Redesigning a minibinder for a YugN family protein

The target is a YugN family protein from Paenibacillus.

Target sequence: MIIENTGLNGMTSDLGHLDESAEKLGFIRWQWEYTRATYDLKLEDNANHETYFVRFNTRAVEGKLENPNAVLAIESVYLGRATFPHGLDYESTVPQQILNIATQRLEQLRKLLA

Starting binder sequence: GESRRERLKRMMREEMKRLGKSEEEVEQRFREDRGISPDVDVSEAFEEMMLELFVSYLRRRPALLREFLSQ

Predicted complex (target, then binder):
Amino acid sequence: MIIENTGLNGMTSDLGHLDESAEKLGFIRWQWEYTRATYDLKLEDNANHETYFVRFNTRAVEGKLENPNAVLAIESVYLGRATFPHGLDYESTVPQQILNIATQRLEQLRKLLA
Amino acid sequence: GESRRERLKRMMREEMKRLGKSEEEVEQRFREDRGISPDVDVSEAFEEMMLELFVSYLRRRPALLREFLSQ
């Protein structure tokens, strides 16, 4: 699902601050080119043996990701159920406890980046 | 011998084959989900993501999980 009204879509931050803020909240950065990075937060529902990820993509609007002063813009924020092999299922209903945790972590991120 | 990571990769590929899933099709979806340029080499990132998904999958497949742990 797309998580709407997070206040994150279109926010900018330098890479160094974004990494520090995201890592503090449990996000892991994935990068394979100098102009984009993806941030994933793993959320476990151990009772049902399900895994979910909160994901947001970024793009460089200034500089390149080899430089901590590069400026990244945050795109849409997603929450999906981890499936093998096709990745995240964005269509299935997410348990309310997982959605609550995701929403709280995203609000904390917004405040750190504000 | 075969490292834990190499064993995980082997089992993952065997399971993809049993499911009739093409790595090429899955990689294309990986690229599309992230807006990755066609000429960017994503082999390492794609493998890491696939292994993460497979570990989550094993938690729902006790027989496969036991096979992985017994080696």
């Amino acid at each position: 699902m797309i998580i709407e009204n997070t206040g994150l879509n279109g926010m900018t931050s330098d890479l160094g601050h974004l990494d520090e803020s995201a890592e503090k909240l449990g996000f892991i950065r994935w990068q394979w080119e100098y102009t984009r990075a993806t941030y994933d937060l793993k959320l476990e529902d151990n009772a049902n043996h399900e895994t979910y990820f909160v994901r947001f993509n970024t793009r460089a609007v200034e500089g390149k990701l080899e430089n901590p002063n590069a400026v990244l813009a945050i795109e849409s924020v997603y929450l999906g159920r981890a499936t093998f092999p096709h990745g995240l299922d964005y269509e299935s209903t997410v348990p309310q406890q997982i959605l609550n945790i995701a929403t709280q972590r995203l609000e904390q991120l917004r405040k750190l980046l504000a | 011998g075969e490292s834990r990571r190499e064993r995980l990769k082997r089992m993952m590929r065997e399971e993809m084959k049993r499911l009739g899933k093409s790595e090429e099709e899955v990689e294309q979806r990986f690229r599309e989900d992230r807006g990755i340029s066609p000429d960017v080499d994503v082999s390492e990132a794609f493998e890491e993501m696939m292994l993460e998904l497979f570990v989550s999958y094993l938690r729902r497949r006790p027989a496969l999980l036991r096979e992985f742990l017994s080696q």

All structures and effects on binding described here are computed predictions, not laboratory measurements.

Problem: The binder's Arg59, in helix 3, forms a salt bridge with the target's Glu44. Suppose we mutate Arg59 to Pro. Would the predicted binding be poorer?

Solution: No, about as good as before, so the starting design remains the incumbent, the best so far. Proline rests against the target's His49, which may offset the lost salt bridge.

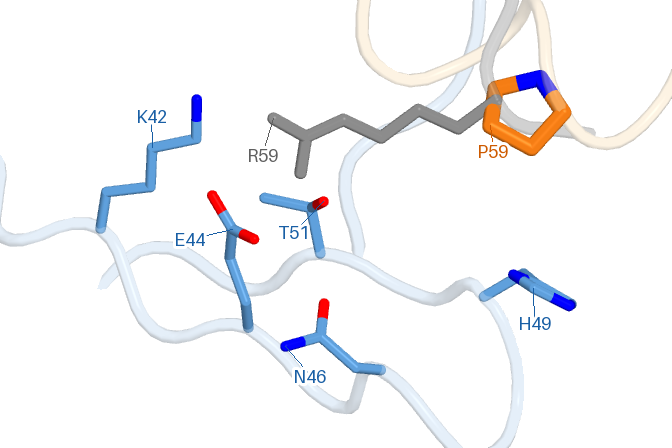
Arg59 to Pro, with the old side chain gray, the new one orange, and target residues including Glu44 and His49 blue. Dashes in these pictures mark polar contacts in a single prediction; only those that persist from model to model count as bonds in the text.

Problem: In helix 2, the binder's Asp33 hydrogen-bonds through its backbone to the target's Asn57. Does Asp33 to Gln weaken predicted binding?

Solution: No, it is essentially unchanged, and the incumbent stays. Glutamine keeps that bond and adds others to the target's Arg55 and Leu88 backbone, perhaps merely replacing bonds to water.

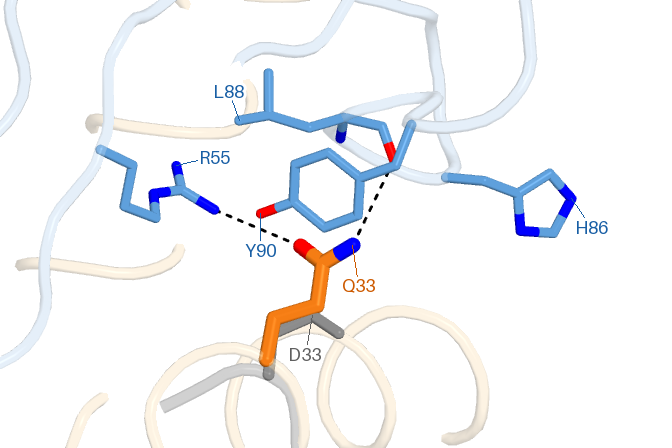
Asp33 to Gln beside the target's Arg55 and Leu88.

Problem: The binder's Glu52, in helix 3, makes a salt bridge with the target's Lys42 and touches its Phe53. Could you say whether Glu52 to Ser is predicted to favor binding?

Solution: It is neutral and is not kept. Serine finds no steady partner, so glutamate's contacts appear dispensable.

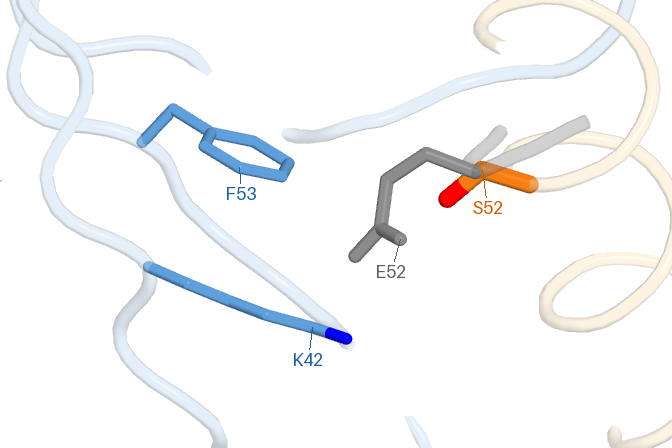
Glu52 to Ser with the target's Lys42 and Phe53.

Problem: Phe54, in the binder's helix 3, lies against the target's Phe84. Suppose Phe54 to Arg were present. Would the modelled binding be poorer?

Solution: Yes, poorer, so Phe54 stays. The candidate cannot be placed reliably on the target, probably because a charge suits this aromatic contact badly.

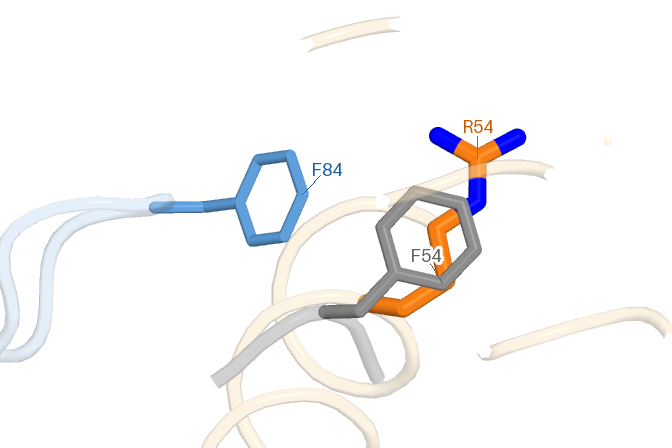
Phe54 to Arg, laid onto the incumbent's pose beside the target's Phe84.

Problem: The binder's Met12, in helix 1, also touches the target's Phe84. Does Met12 to Pro weaken computed binding?

Solution: No, it is much the same, and the incumbent stands. Proline still meets Phe84, though the binder's Met50 loses touch with the target's Phe84 and Pro85. Proline usually disrupts helices, and the contacts do not explain this tolerance.

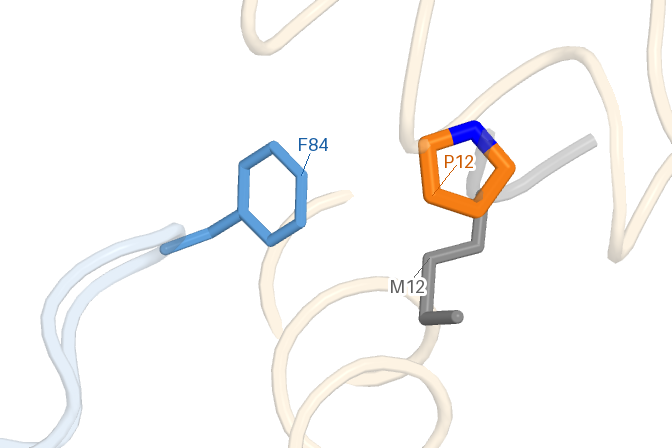
Met12 to Pro next to the target's Phe84.

Problem: The binder's Arg34, in helix 2, leans on the target's Trp32, close to its likewise positive Arg55. Is Arg34 to Asn a favorable change for predicted binding?

Solution: Yes, favorable, and this candidate becomes the incumbent. Asparagine keeps the Trp32 contact and hydrogen-bonds to Arg55. The binder's Met49 now meets the target's Trp30, while the binder's Asp33 loses its backbone bond. A compact, neutral amide probably fits here while removing the repulsion.

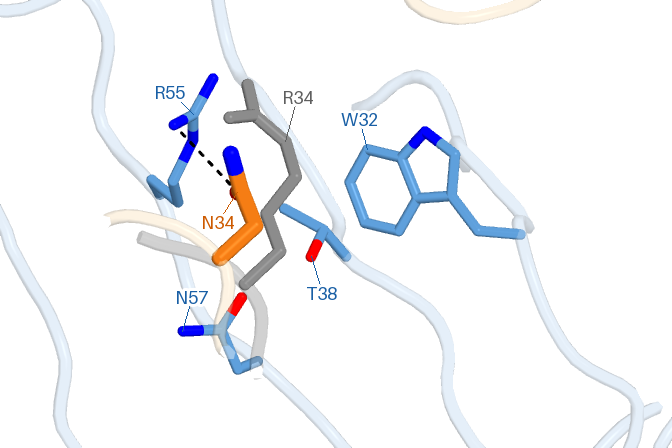
Arg34 to Asn among the target's Trp32, Thr38, Arg55 and Asn57.

Problem: The binder's new Asn34 touches the target's Trp32 and bonds to its Arg55. Suppose we mutate Asn34 to Glu. Would the predicted binding be poorer?

Solution: Yes, far poorer, so Asn34 stays. No dependable binding arrangement emerges, although glutamate might seem a natural partner for Arg55. With both arginine and glutamate trailing asparagine, the site seems to prefer something short and uncharged.

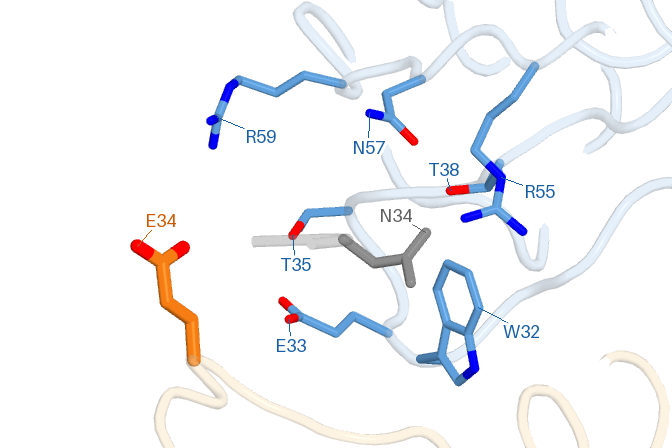
Asn34 to Glu, laid onto the incumbent's pose near the target's Trp32, Glu33 and Arg55.

Problem: Tyr57, in the binder's helix 3, contacts the target's Phe84. Does Tyr57 to Leu weaken modelled binding?

Solution: No, it is about level, and the mutation is not kept. Leucine still touches Phe84, suggesting that another hydrophobic side chain can serve. Elsewhere, some contacts with the target's Pro85 and His86 disappear, while the binder's Arg59 settles against the target's Glu44.

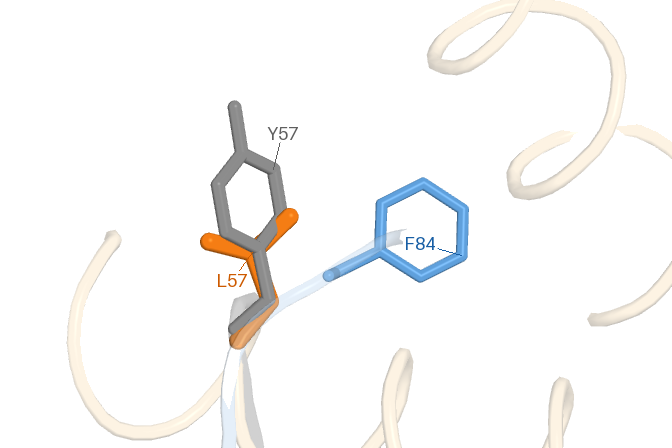
Tyr57 to Leu beside the target's Phe84.

Problem: The binder's Arg29, in helix 2, rests on the target's His86 and hydrogen-bonds to its backbone. Would you expect Arg29 to Lys to favor binding?

Solution: The prediction is neutral, so Arg29 remains. Lysine touches His86 without the bond, and the binder's Gly35 loses a backbone bond to the target's Arg36. A long, positive side chain may be enough here.

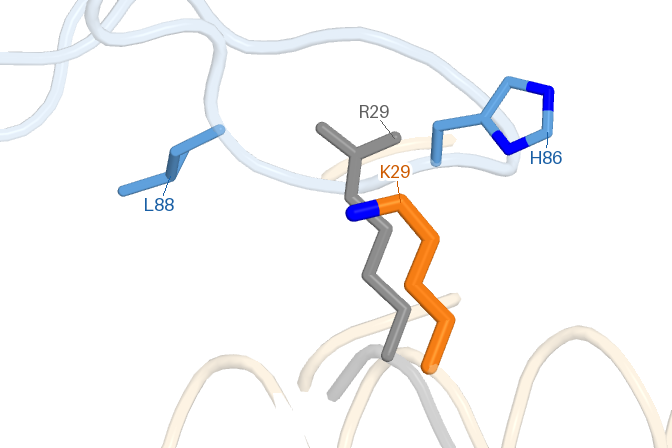
Arg29 to Lys with the target's His86 and Leu88.

Problem: Glu15, in the binder's helix 1, sits against the target's Phe84. Suppose Glu15 to Trp were present. Would the computed binding be poorer?

Solution: Yes, far poorer, and Glu15 stays. The candidate has no convincing position on the target. Tryptophan may crowd the residues around Phe84, though there are no reliable contacts to confirm this.

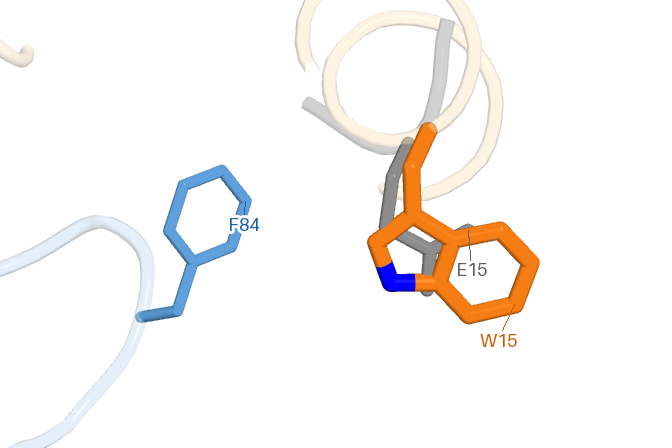
Glu15 to Trp, laid onto the incumbent's pose by the target's Phe84.

Problem: The binder's Arg60, in helix 3, touches the target's His49 and forms a salt bridge with its Glu50. Does Arg60 to Thr weaken predicted binding?

Solution: No, it strengthens it, and the mutation is carried forward. Threonine only grazes those residues, but the binder's Arg59 now presses on the target's Glu44 and bonds to its Glu50 backbone. The binder's Ser56 loses a hydrogen bond to the target's Thr51. A smaller neighbor may let Arg59 sit better.

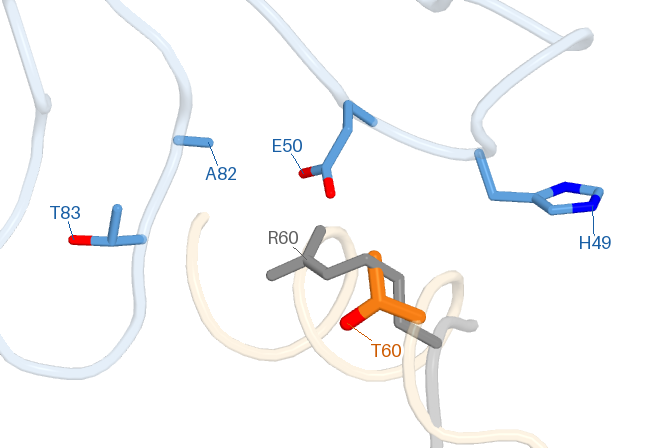
Arg60 to Thr near the target's His49 and Glu50.

Problem: Met49, in the binder's helix 3, contacts the target's Trp30. Could you say whether Met49 to Trp is favorable for modelled binding?

Solution: Yes, favorable, giving a new incumbent. Tryptophan reaches the target's Trp30, Phe53 and Leu88, so its broad ring probably covers this hydrophobic patch more fully. The binder's Arg29 and Asn34 gain hydrogen bonds to the target's Leu88 backbone and Thr38, respectively, while the binder's Val40 and Val42 leave the target's Trp32.

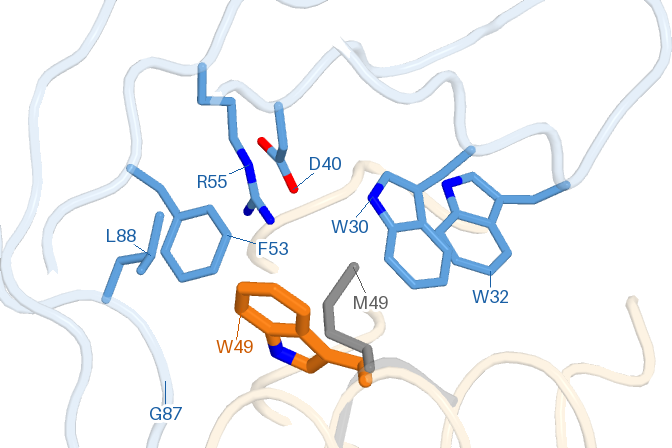
Met49 to Trp among the target's Trp30, Phe53 and Leu88.

Problem: The binder's Trp49 now spans the target's Trp30, Phe53 and Leu88. Suppose we mutate Trp49 to Glu. Would the predicted binding be poorer?

Solution: Yes, far poorer, so Trp49 stays. No trustworthy complex emerges. Unlike methionine or tryptophan, glutamate offers little nonpolar surface, and burying its charge here is probably costly.

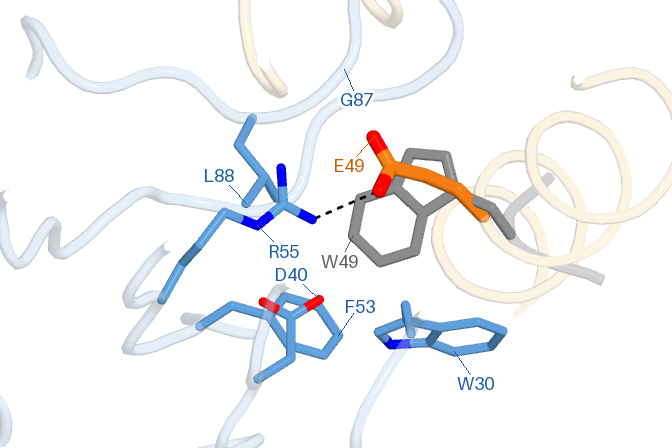
Trp49 to Glu with the target's Trp30, Asp40, Phe53 and Leu88.

Problem: The binder's Arg29 now hydrogen-bonds to the backbone of the target's Leu88. Does Arg29 to Ala weaken computed binding?

Solution: Yes, greatly, and the incumbent holds. The candidate's placement becomes uncertain. Since lysine is tolerated in an earlier design, length or positive charge likely matters more than any particular hydrogen bond.

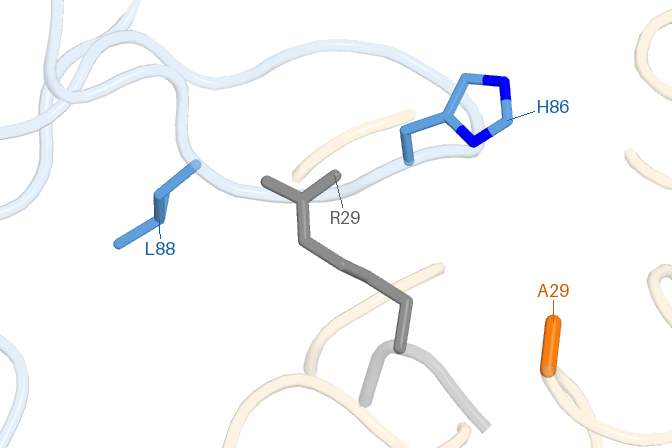
Arg29 to Ala, laid onto the incumbent's pose beside the target's His86 and Leu88.

Problem: The binder's Asn34 now touches the target's Trp32 and bonds to its Thr38. With Trp49 and Thr60 in the binder, is Asn34 to Glu predicted to favor binding?

Solution: No, it is strongly unfavorable, and Asn34 stays. Again the binder finds no reliable placement, suggesting that the intervening gains cannot make up for a longer, charged side chain here.

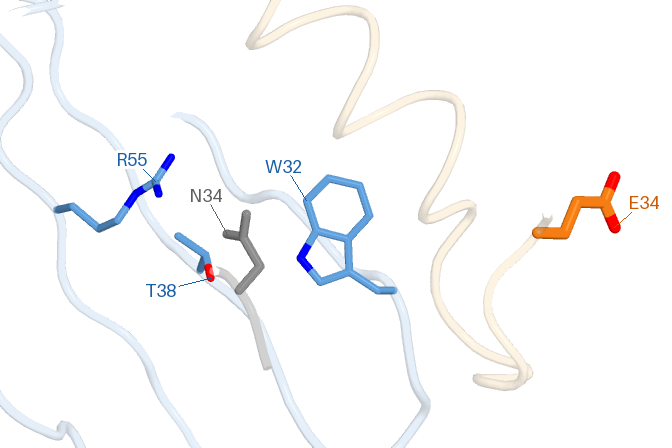
Asn34 to Glu, laid onto the incumbent's pose near the target's Trp32, Thr38 and Arg55.

Problem: The binder's Lys21, in the loop after helix 1, lies against the target's Pro85. Suppose Lys21 to Ala were present. Would the modelled binding be poorer?

Solution: No, better, and the mutation is kept. Alanine only brushes Pro85. The binder's Thr60 settles against the target's Glu50, while the binder's Arg29 and Asn34 lose their bonds to the target's Leu88 and Thr38. These shifts do not readily explain the gain.

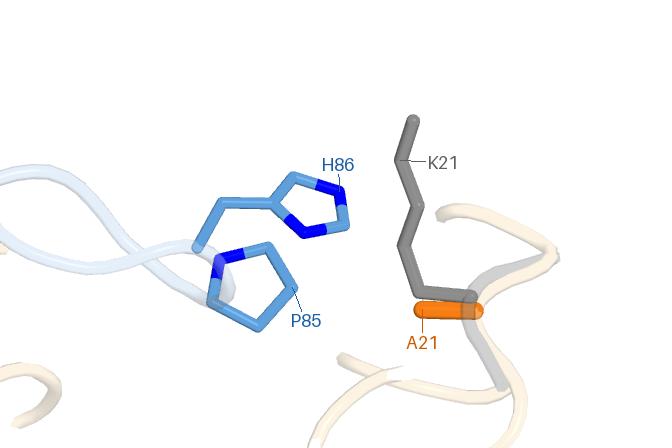
Lys21 to Ala beside the target's Pro85 and His86.

The best design overall carries Lys21 to Ala, Arg34 to Asn, Met49 to Trp and Arg60 to Thr. It is predicted to bind far better than the start, with a confidently modelled interface.

Final sequence: GESRRERLKRMMREEMKRLGASEEEVEQRFREDNGISPDVDVSEAFEEWMLELFVSYLRTRPALLREFLSQ

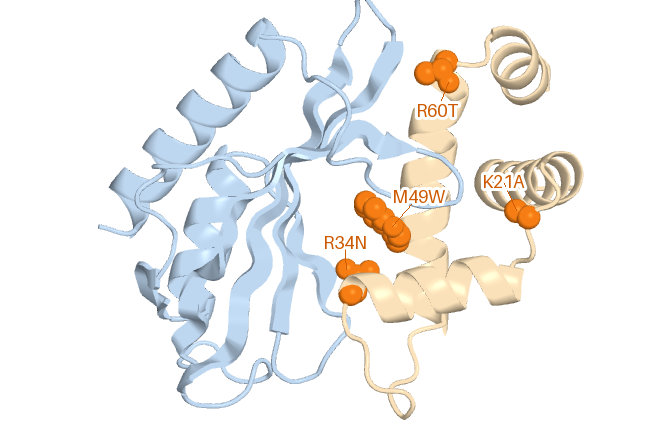
The final complex, with the target pale blue, the binder pale orange and the mutated side chains as orange spheres.

The predictions favor a binder that covers two largely hydrophobic areas. The target's Phe84 and Pro85 are surrounded by the binder's Met12, Glu15, Met16, Leu19, Val26, Met50, Phe54 and Tyr57. The target's Trp30, Phe53 and Leu88 suit a large aromatic at binder position 49, with the binder's Phe30, Asn34, Ile36 and Ala45 covering the target's nearby Trp32.

Around these areas, the predictions favor a short, neutral amide at binder position 34, a long, positive side chain at 29, and small residues at 21 and 60. The salt bridges from binder positions 52, 59 and 60 each appear dispensable when changed singly. The things to avoid in the binder are arginine or glutamate at 34, a charge in place of the hydrophobic residues at 49 or 54, a bulky ring at 15, and trimming position 29 to alanine.